# Reading a nanobody interface on a carrier domain

The surface covered by this nanobody was a largely helical patch, bordered by a loop, on a carrier domain-containing protein from Actinomycetes. It displayed a mixture of hydrophobic, basic and acidic side chains.

Target sequence: MSAESTTREQIASVTAEYLATELKISADGISGADALRDLPGADSMKLLRVVSKLERQWDVEFEDEAIFAVKTVDELVALVEKSVGGDLAKS

Starting nanobody: EVQLVESGGGLVKPGGSLRLSCAASGFTIGRYLSFWFRQAPGKEREFVSAITPLGGTFYADSVKGRFTISRDNAKNSLYLQMNSLRAEDTAVYYCVTSIEYGGTTRDYWGQGTLVTVSS

In silico complex, binder last:
């Protein structure tokens, strides 16, 4: 739980902040169980801007199929963690 | 001056193919998130596809498997290859790029190119 827990916590925090900034809502108002499409102010352009920022932040490239399958905030965090964790495990 | 100019629209029969182009000027298109959006008569604008600076591509369910977004950084251009066209694909198609200035994002839209899918 130590290093991976810390990395997941960072990913969750950054993801919530990017969503909050993009949608102009409080990060405290974002729950992991929330459906991304149901967040106040969400639309495809805003959500993809968040995805693009996450790619840049962690230097990862998400697959369309994987992003398309993501429905909740927790699922997005898990996808980022999987992408980052794989890279970190190999370096 | 930032400009996006779409071209390649036209009349095509169902099942046909068409390739849209978007020439960017005043900025480097590969540095920013770019989109294709479309607007059918009497409808709101609809997301079609996106490509990120790192090359990640995304598609609306309605076009997945039929449309392919791509970018040519040497020509500073964005493309949309549209295959297996259907009547419901009839719309004005817009090239859009989100450019970041410090902490602010500005969305730049092209003029649009009309695609008509009809028998």

All structures and outcomes described here were computational predictions, and none was measured in an experiment. Each mutant was made from the current lead, meaning the best design so far, and compared with it. Edits always refer to the nanobody.

## 1. E100Y

E100Y lowered predicted affinity. In the starting design, Glu100 of CDR3 formed a salt bridge with target Arg56, whereas tyrosine found no consistent partner. The edit probably gave up a charge attraction without supplying any aromatic packing in return, and it was not kept.

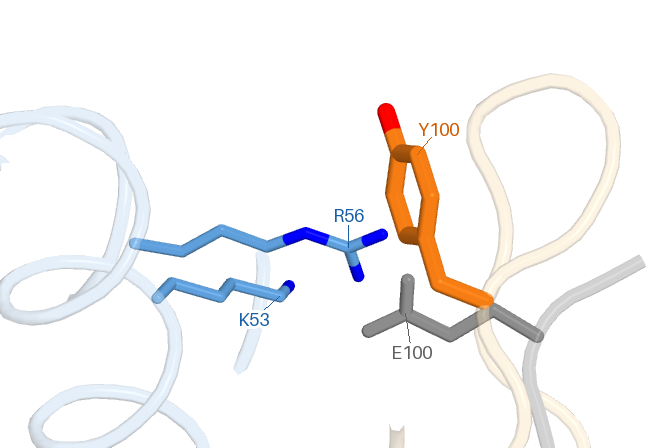
E100Y is shown near target Lys53 and Arg56, with the old side chain in gray, the new one in orange and target residues in blue. Dashes in these pictures mark polar contacts in a single prediction; the discussion ignores those that don't recur across predictions.

## 2. G55T and D107Y

Predicted affinity was lower with G55T and D107Y. Position 55 in CDR2 only grazed target Glu61, as either glycine or threonine. In CDR3, Asp107 had rested against target Met45 and formed a salt bridge with Arg49; tyrosine lay against both and hydrogen-bonded to the arginine.

Nanobody Thr105 also gained packing and a hydrogen bond with target Arg49, but nanobody Glu100 lost its salt bridge. New contacts thus did not guarantee a better design. Neither edit could be blamed separately, and both were dropped.

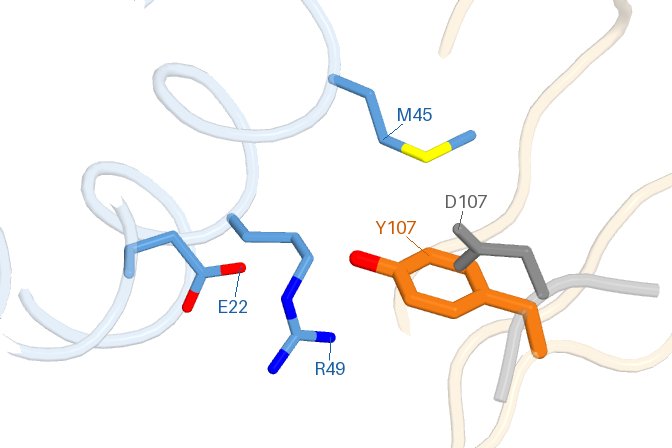
D107Y is shown with target Glu22, Met45 and Arg49.

## 3. L54D

The L54D mutant had lower predicted affinity. Leu54 in CDR2 had leaned on target Glu55 and Asp59, and with aspartate there the nanobody could not be placed reliably. A leucine can lie along the carbon portions of acidic residues, while a carboxylate in the same spot would probably repel them.

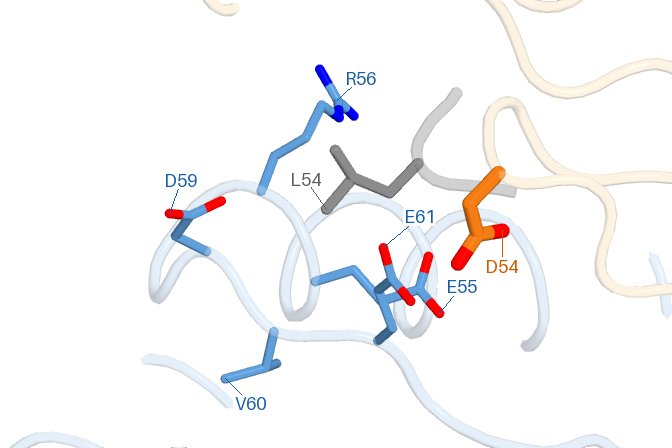
L54D appears beside target Glu55, Arg56, Asp59, Val60 and Glu61.

## 4. F35Y and S98D

Together, F35Y and S98D lowered predicted affinity. Phe35 in CDR1 had contacted target Met45 and Leu48, and Ser98 in CDR3 had touched target Arg49. The mutant's binding geometry was uncertain. A hydroxyl may have been costly to bury among hydrophobic groups, or aspartate may have fitted poorly despite the nearby positive charge, but the pair did not separate these possibilities.

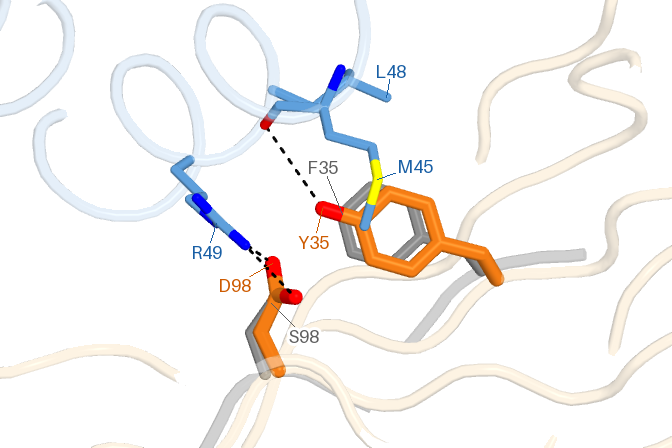
F35Y and S98D are drawn with target Met45, Leu48 and Arg49.

## 5. T52R

T52R made predicted affinity far lower. Thr52 in CDR2 had nestled against target Glu55 and hydrogen-bonded to it. Arginine might seem a natural partner for glutamate, yet no dependable complex emerged. Its long side chain probably lacked room where the compact threonine had fitted.

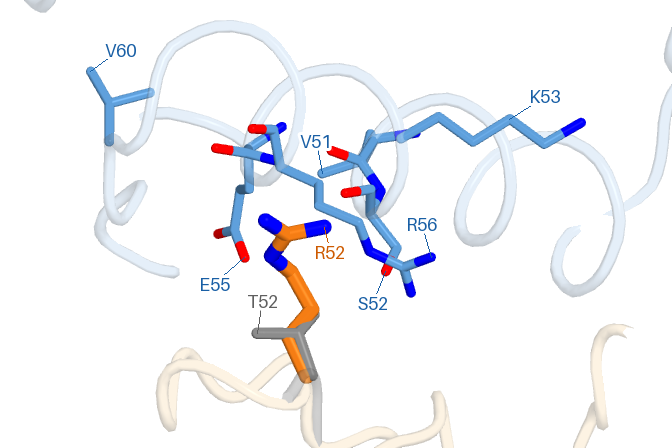
T52R is overlaid on the current lead's pose, near target Ser52, Glu55 and Arg56.

## 6. L33I and F35V

With L33I and F35V, both in CDR1, predicted affinity came out lower. Nanobody Leu33 had touched target Arg49 and Ser52, and isoleucine met Leu48 instead. Valine at nanobody position 35 kept contact with target Met45 but no longer reached Leu48.

Elsewhere, nanobody Ala50 and Thr105 settled against target Leu48 and Arg49 respectively, and nanobody Glu100 lost its salt bridge. Removing the ring may have left the hydrophobic patch poorly covered, although this mutant alone could not assign the cost. The current lead stayed as it was.

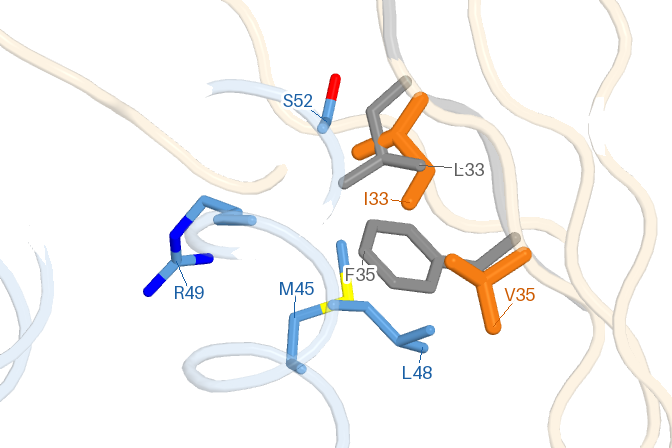
L33I and F35V are shown against target Met45, Leu48, Arg49 and Ser52.

## 7. T105D

T105D left predicted affinity about the same. Thr105 in CDR3 had only brushed target Arg49. Aspartate packed against that arginine and formed salt bridges with it and with target Lys53, but also came close to target Glu22. Repulsion from the glutamate, along with the cost of stripping water from charged groups, may have cancelled the gain. The edit was not carried forward.

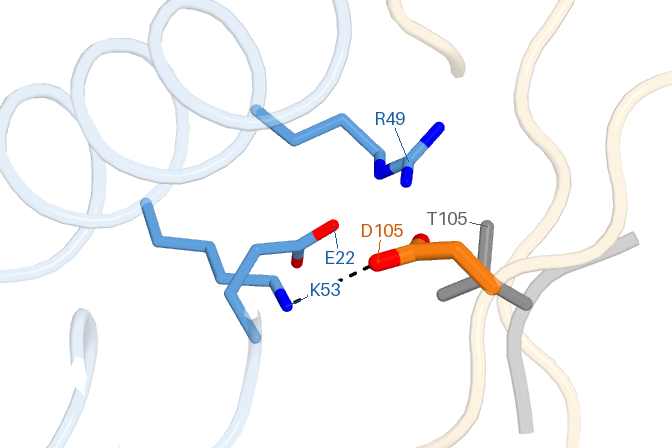
T105D is shown among target Glu22, Arg49 and Lys53.

## 8. L54I and F58E

Far lower predicted affinity followed the CDR2 edits L54I and F58E. Nanobody Leu54 had contacted target Glu55 and Asp59, while nanobody Phe58 had lain against target Leu48, Asp64 and Ile67. The mutant had no trustworthy placement. Glutamate was the likelier culprit on chemical grounds, since it replaced a hydrophobic ring with a negative charge near target Asp64, but its effect was not isolated.

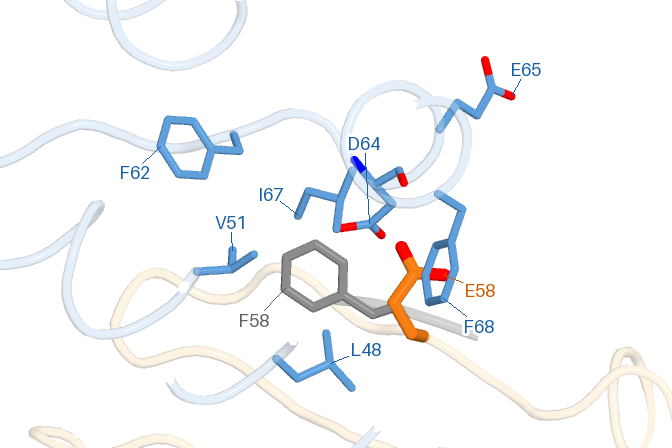
F58E appears with target residues including Leu48, Asp64, Ile67 and Phe68.

## 9. Y101T

Predicted affinity was essentially unchanged by Y101T. Neither tyrosine nor threonine at this CDR3 position made lasting contact with the target, which plausibly explained the indifference. A residue can belong to a binding loop without belonging to the interface. The current lead kept its tyrosine.

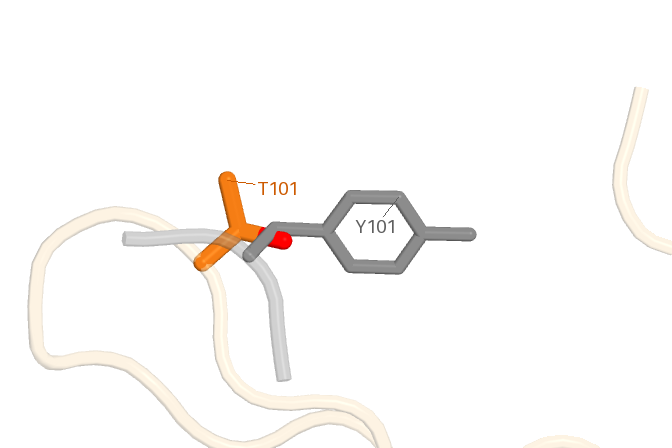
Y101T is shown with no target residue close enough to be drawn.

## 10. F58S and D107P

The mutant combining F58S and D107P had far lower predicted affinity. Serine removed the ring that had met target Leu48, Asp64 and Ile67, and proline replaced the aspartate that had engaged target Met45 and Arg49. New contacts could not be assigned with confidence. Lost hydrophobic packing, a CDR3 backbone constrained by proline, or both could have been responsible.

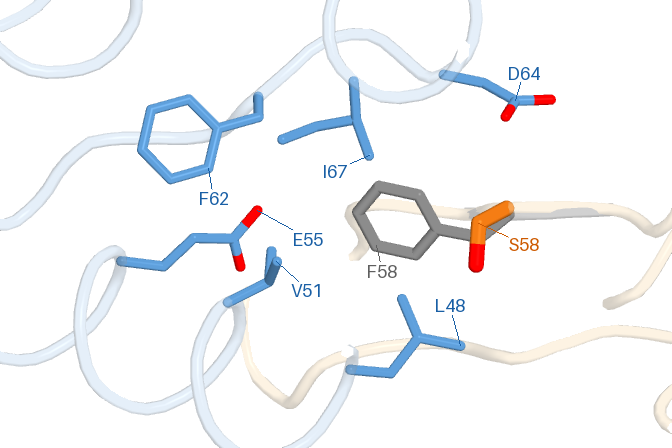
F58S is laid onto the current lead's pose, beside target Leu48, Val51, Asp64 and Ile67.

## 11. S98R

S98R drove predicted affinity far lower. The small Ser98 in CDR3 had sat directly against target Arg49, and the arginine mutant gave no convincing bound arrangement. Crowding and repulsion between the two positive side chains offered a likely explanation.

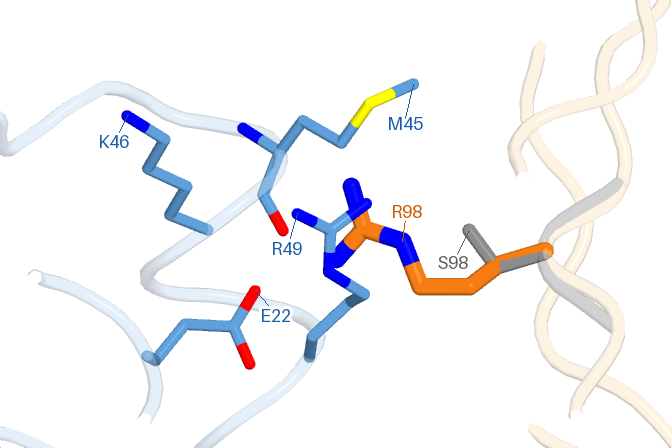
S98R is superimposed on the current lead's pose, with target Glu22, Met45, Lys46 and Arg49.

## 12. G56R and D107S

Predicted affinity was far lower after G56R and D107S. Gly56 in CDR2 had skimmed target Glu61 and Phe62, while nanobody Asp107 had contacted target Met45 and Arg49. How the mutant sat on the target was unresolved. Glycine permits close approach and unusual backbone angles, so arginine may have disturbed the loop despite the acidic surroundings. The serine's share of the loss remained unknown.

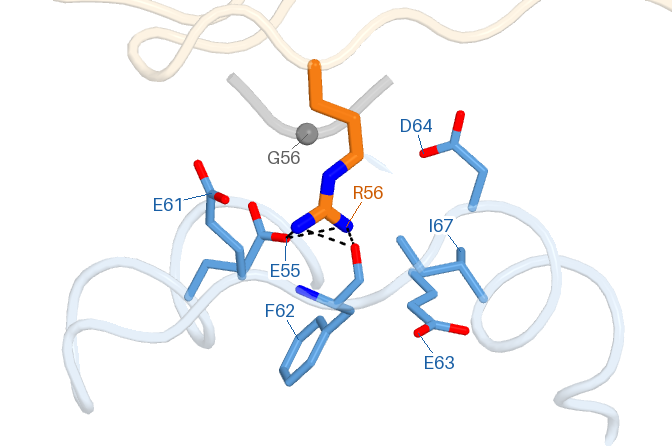
G56R is drawn near target Glu55, Glu61, Phe62, Glu63 and Asp64.

## 13. F35M and T57L

Pairing F35M with T57L lowered predicted affinity. Methionine at nanobody position 35 retained target Met45 but lost Leu48, just as valine had. Position 57 in CDR2 made only glancing contact with target Asp64 before and after, and nanobody Trp109 gained packing against target Met45. A flexible chain seemed a poor substitute for the flat ring, though a cost from T57L could not be excluded.

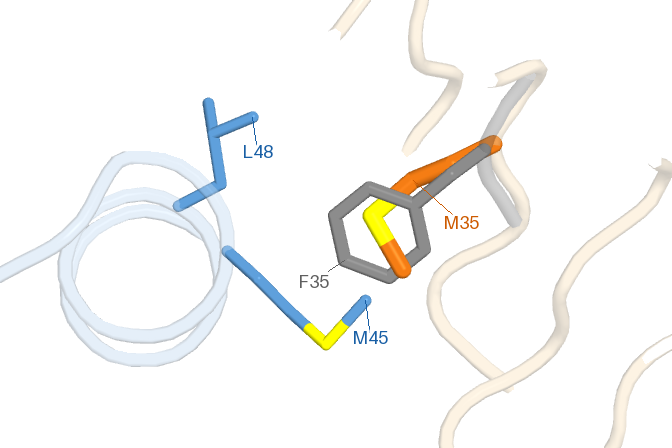
F35M is shown with target Met45 and Leu48.

## 14. F35W

F35W on its own gave lower predicted affinity. Phenylalanine had spanned target Met45 and Leu48, whereas tryptophan yielded no well-defined complex. Since both are aromatic, size or shape probably mattered: the larger indole may not have fitted the space. The starting design remained the current lead.

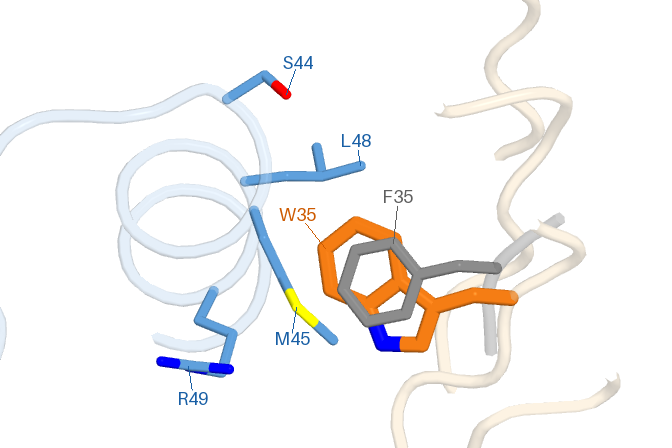
F35W appears beside target Ser44, Met45, Leu48 and Arg49.

## 15. L33I

L33I on its own gave higher predicted affinity. Isoleucine preserved the contacts that leucine had made with target Arg49 and Ser52, and added Leu48. Moving the branch point nearer the backbone apparently improved the fit against the helix without adding volume.

This mutant became the current lead. It also suggested that the loss in mutant 6 had come from F35V, either directly or through its combination with isoleucine.

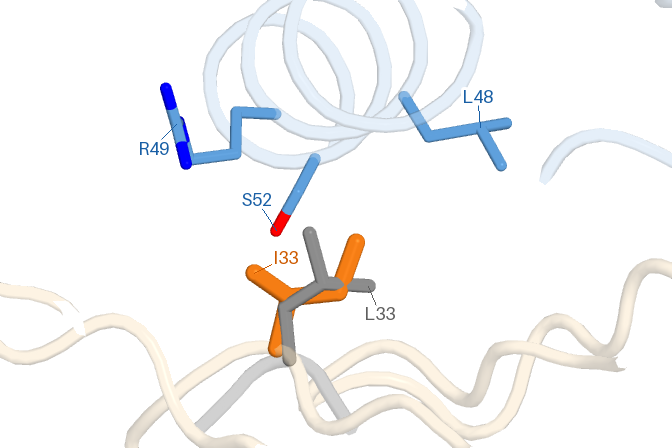
L33I is shown against target Leu48, Arg49 and Ser52.

## 16. P53Y and F58K

Adding P53Y and F58K made predicted affinity far lower. In the current lead, Pro53 of CDR2 lightly touched target Ser52, and nanobody Phe58 rested on target Leu48, Asp64, Ile67 and Phe68. The mutant could not be positioned reliably.

Lysine might have paired with target Asp64, but was probably ill suited to the surrounding hydrophobic residues. Replacing proline could also have reshaped the loop. Neither edit was kept.

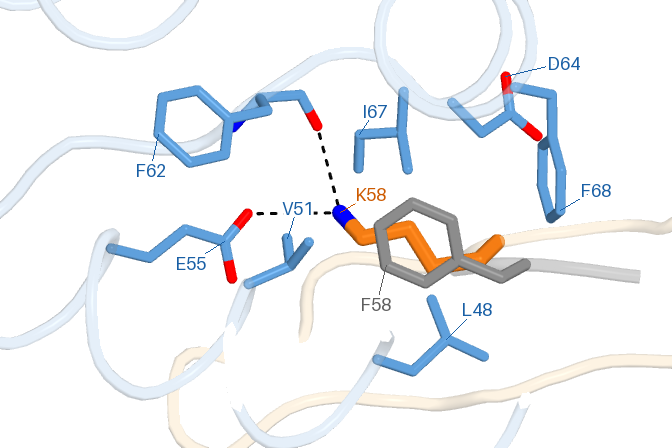
F58K is drawn with target Leu48, Val51, Asp64, Ile67 and Phe68.

## 17. L54V and D107N

Adding L54V and D107N made predicted affinity far higher. In CDR2, Leu54 had contacted target Glu55, Asp59 and Val60; the shorter valine met target Glu55, Arg56 and Glu61. In CDR3, Asn107 hydrogen-bonded to target Arg49, replacing aspartate's salt bridge and its packing against target Met45. Nanobody Tyr59 also gained a backbone hydrogen bond to target Asp64.

Valine may have let CDR2 settle more closely, and asparagine may have satisfied the arginine at a smaller cost in lost hydration. Neither edit was tested alone, so the credit belonged to the pair, and both were kept.

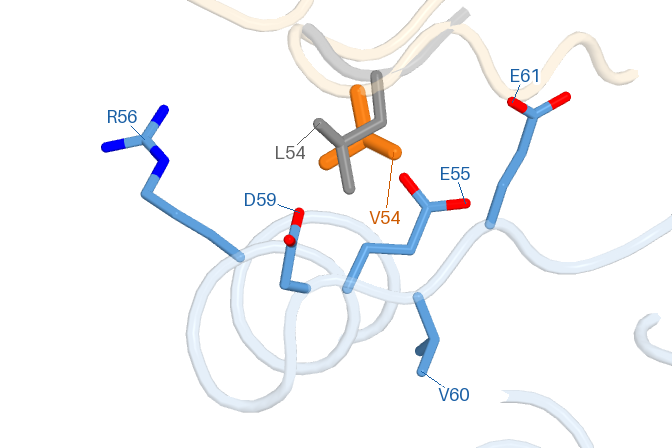
L54V appears beside target Glu55, Arg56, Asp59, Val60 and Glu61.

## The final design and what the target wants

The best design overall carried L33I, L54V and D107N. Its predicted affinity was far higher than that of the start, and its interface was modelled with confidence.

Final nanobody: EVQLVESGGGLVKPGGSLRLSCAASGFTIGRYISFWFRQAPGKEREFVSAITPVGGTFYADSVKGRFTISRDNAKNSLYLQMNSLRAEDTAVYYCVTSIEYGGTTRNYWGQGTLVTVSS

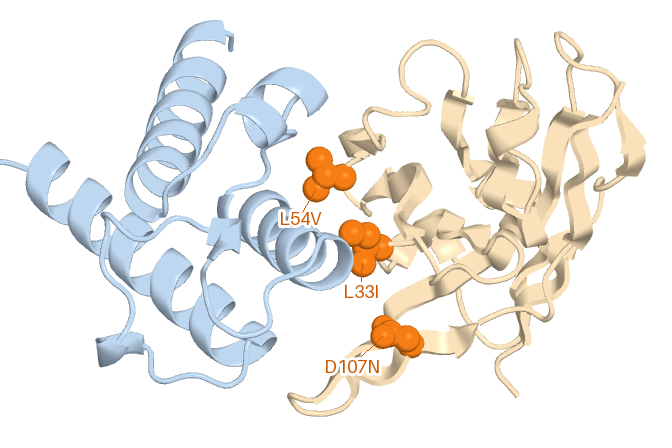
The whole final complex shows the target in pale blue, the nanobody in pale orange and the side chains changed by L33I, L54V and D107N as orange spheres.

The predictions favored closely fitted hydrophobic side chains over target Met45 and Leu48, supplied by nanobody Ile33 and Phe35 together with framework Phe37 and Phe47. Nanobody Phe58 extended this cover to target Val51, Ile67 and Phe68. Every mutant that replaced Phe35 or Phe58 had lower predicted affinity, although only F35W tested such a replacement alone.

Around that core, the predictions favored compact, uncharged residues. Nanobody Thr52 hydrogen-bonded to target Glu55, and nanobody Pro53 and Val54 lay against target Arg56. Target Arg49 was met by hydrogen bonds from nanobody Ser98 and Asn107 and by packing from Thr105. Target Asp64 formed a backbone hydrogen bond with nanobody Tyr59 and a salt bridge with framework Lys64, which had initially paired with target Glu65. Glutamate was preferred to tyrosine at nanobody position 100, though its salt bridge was absent from the final model.

The choices to avoid in the nanobody, by these predictions, were arginine at position 52 or 98, aspartate at 54, and replacement of the phenylalanine at 35 or 58. Additional salt bridges from position 105 brought no clear benefit. On this surface, the models appeared to reward a close fit more than added charge.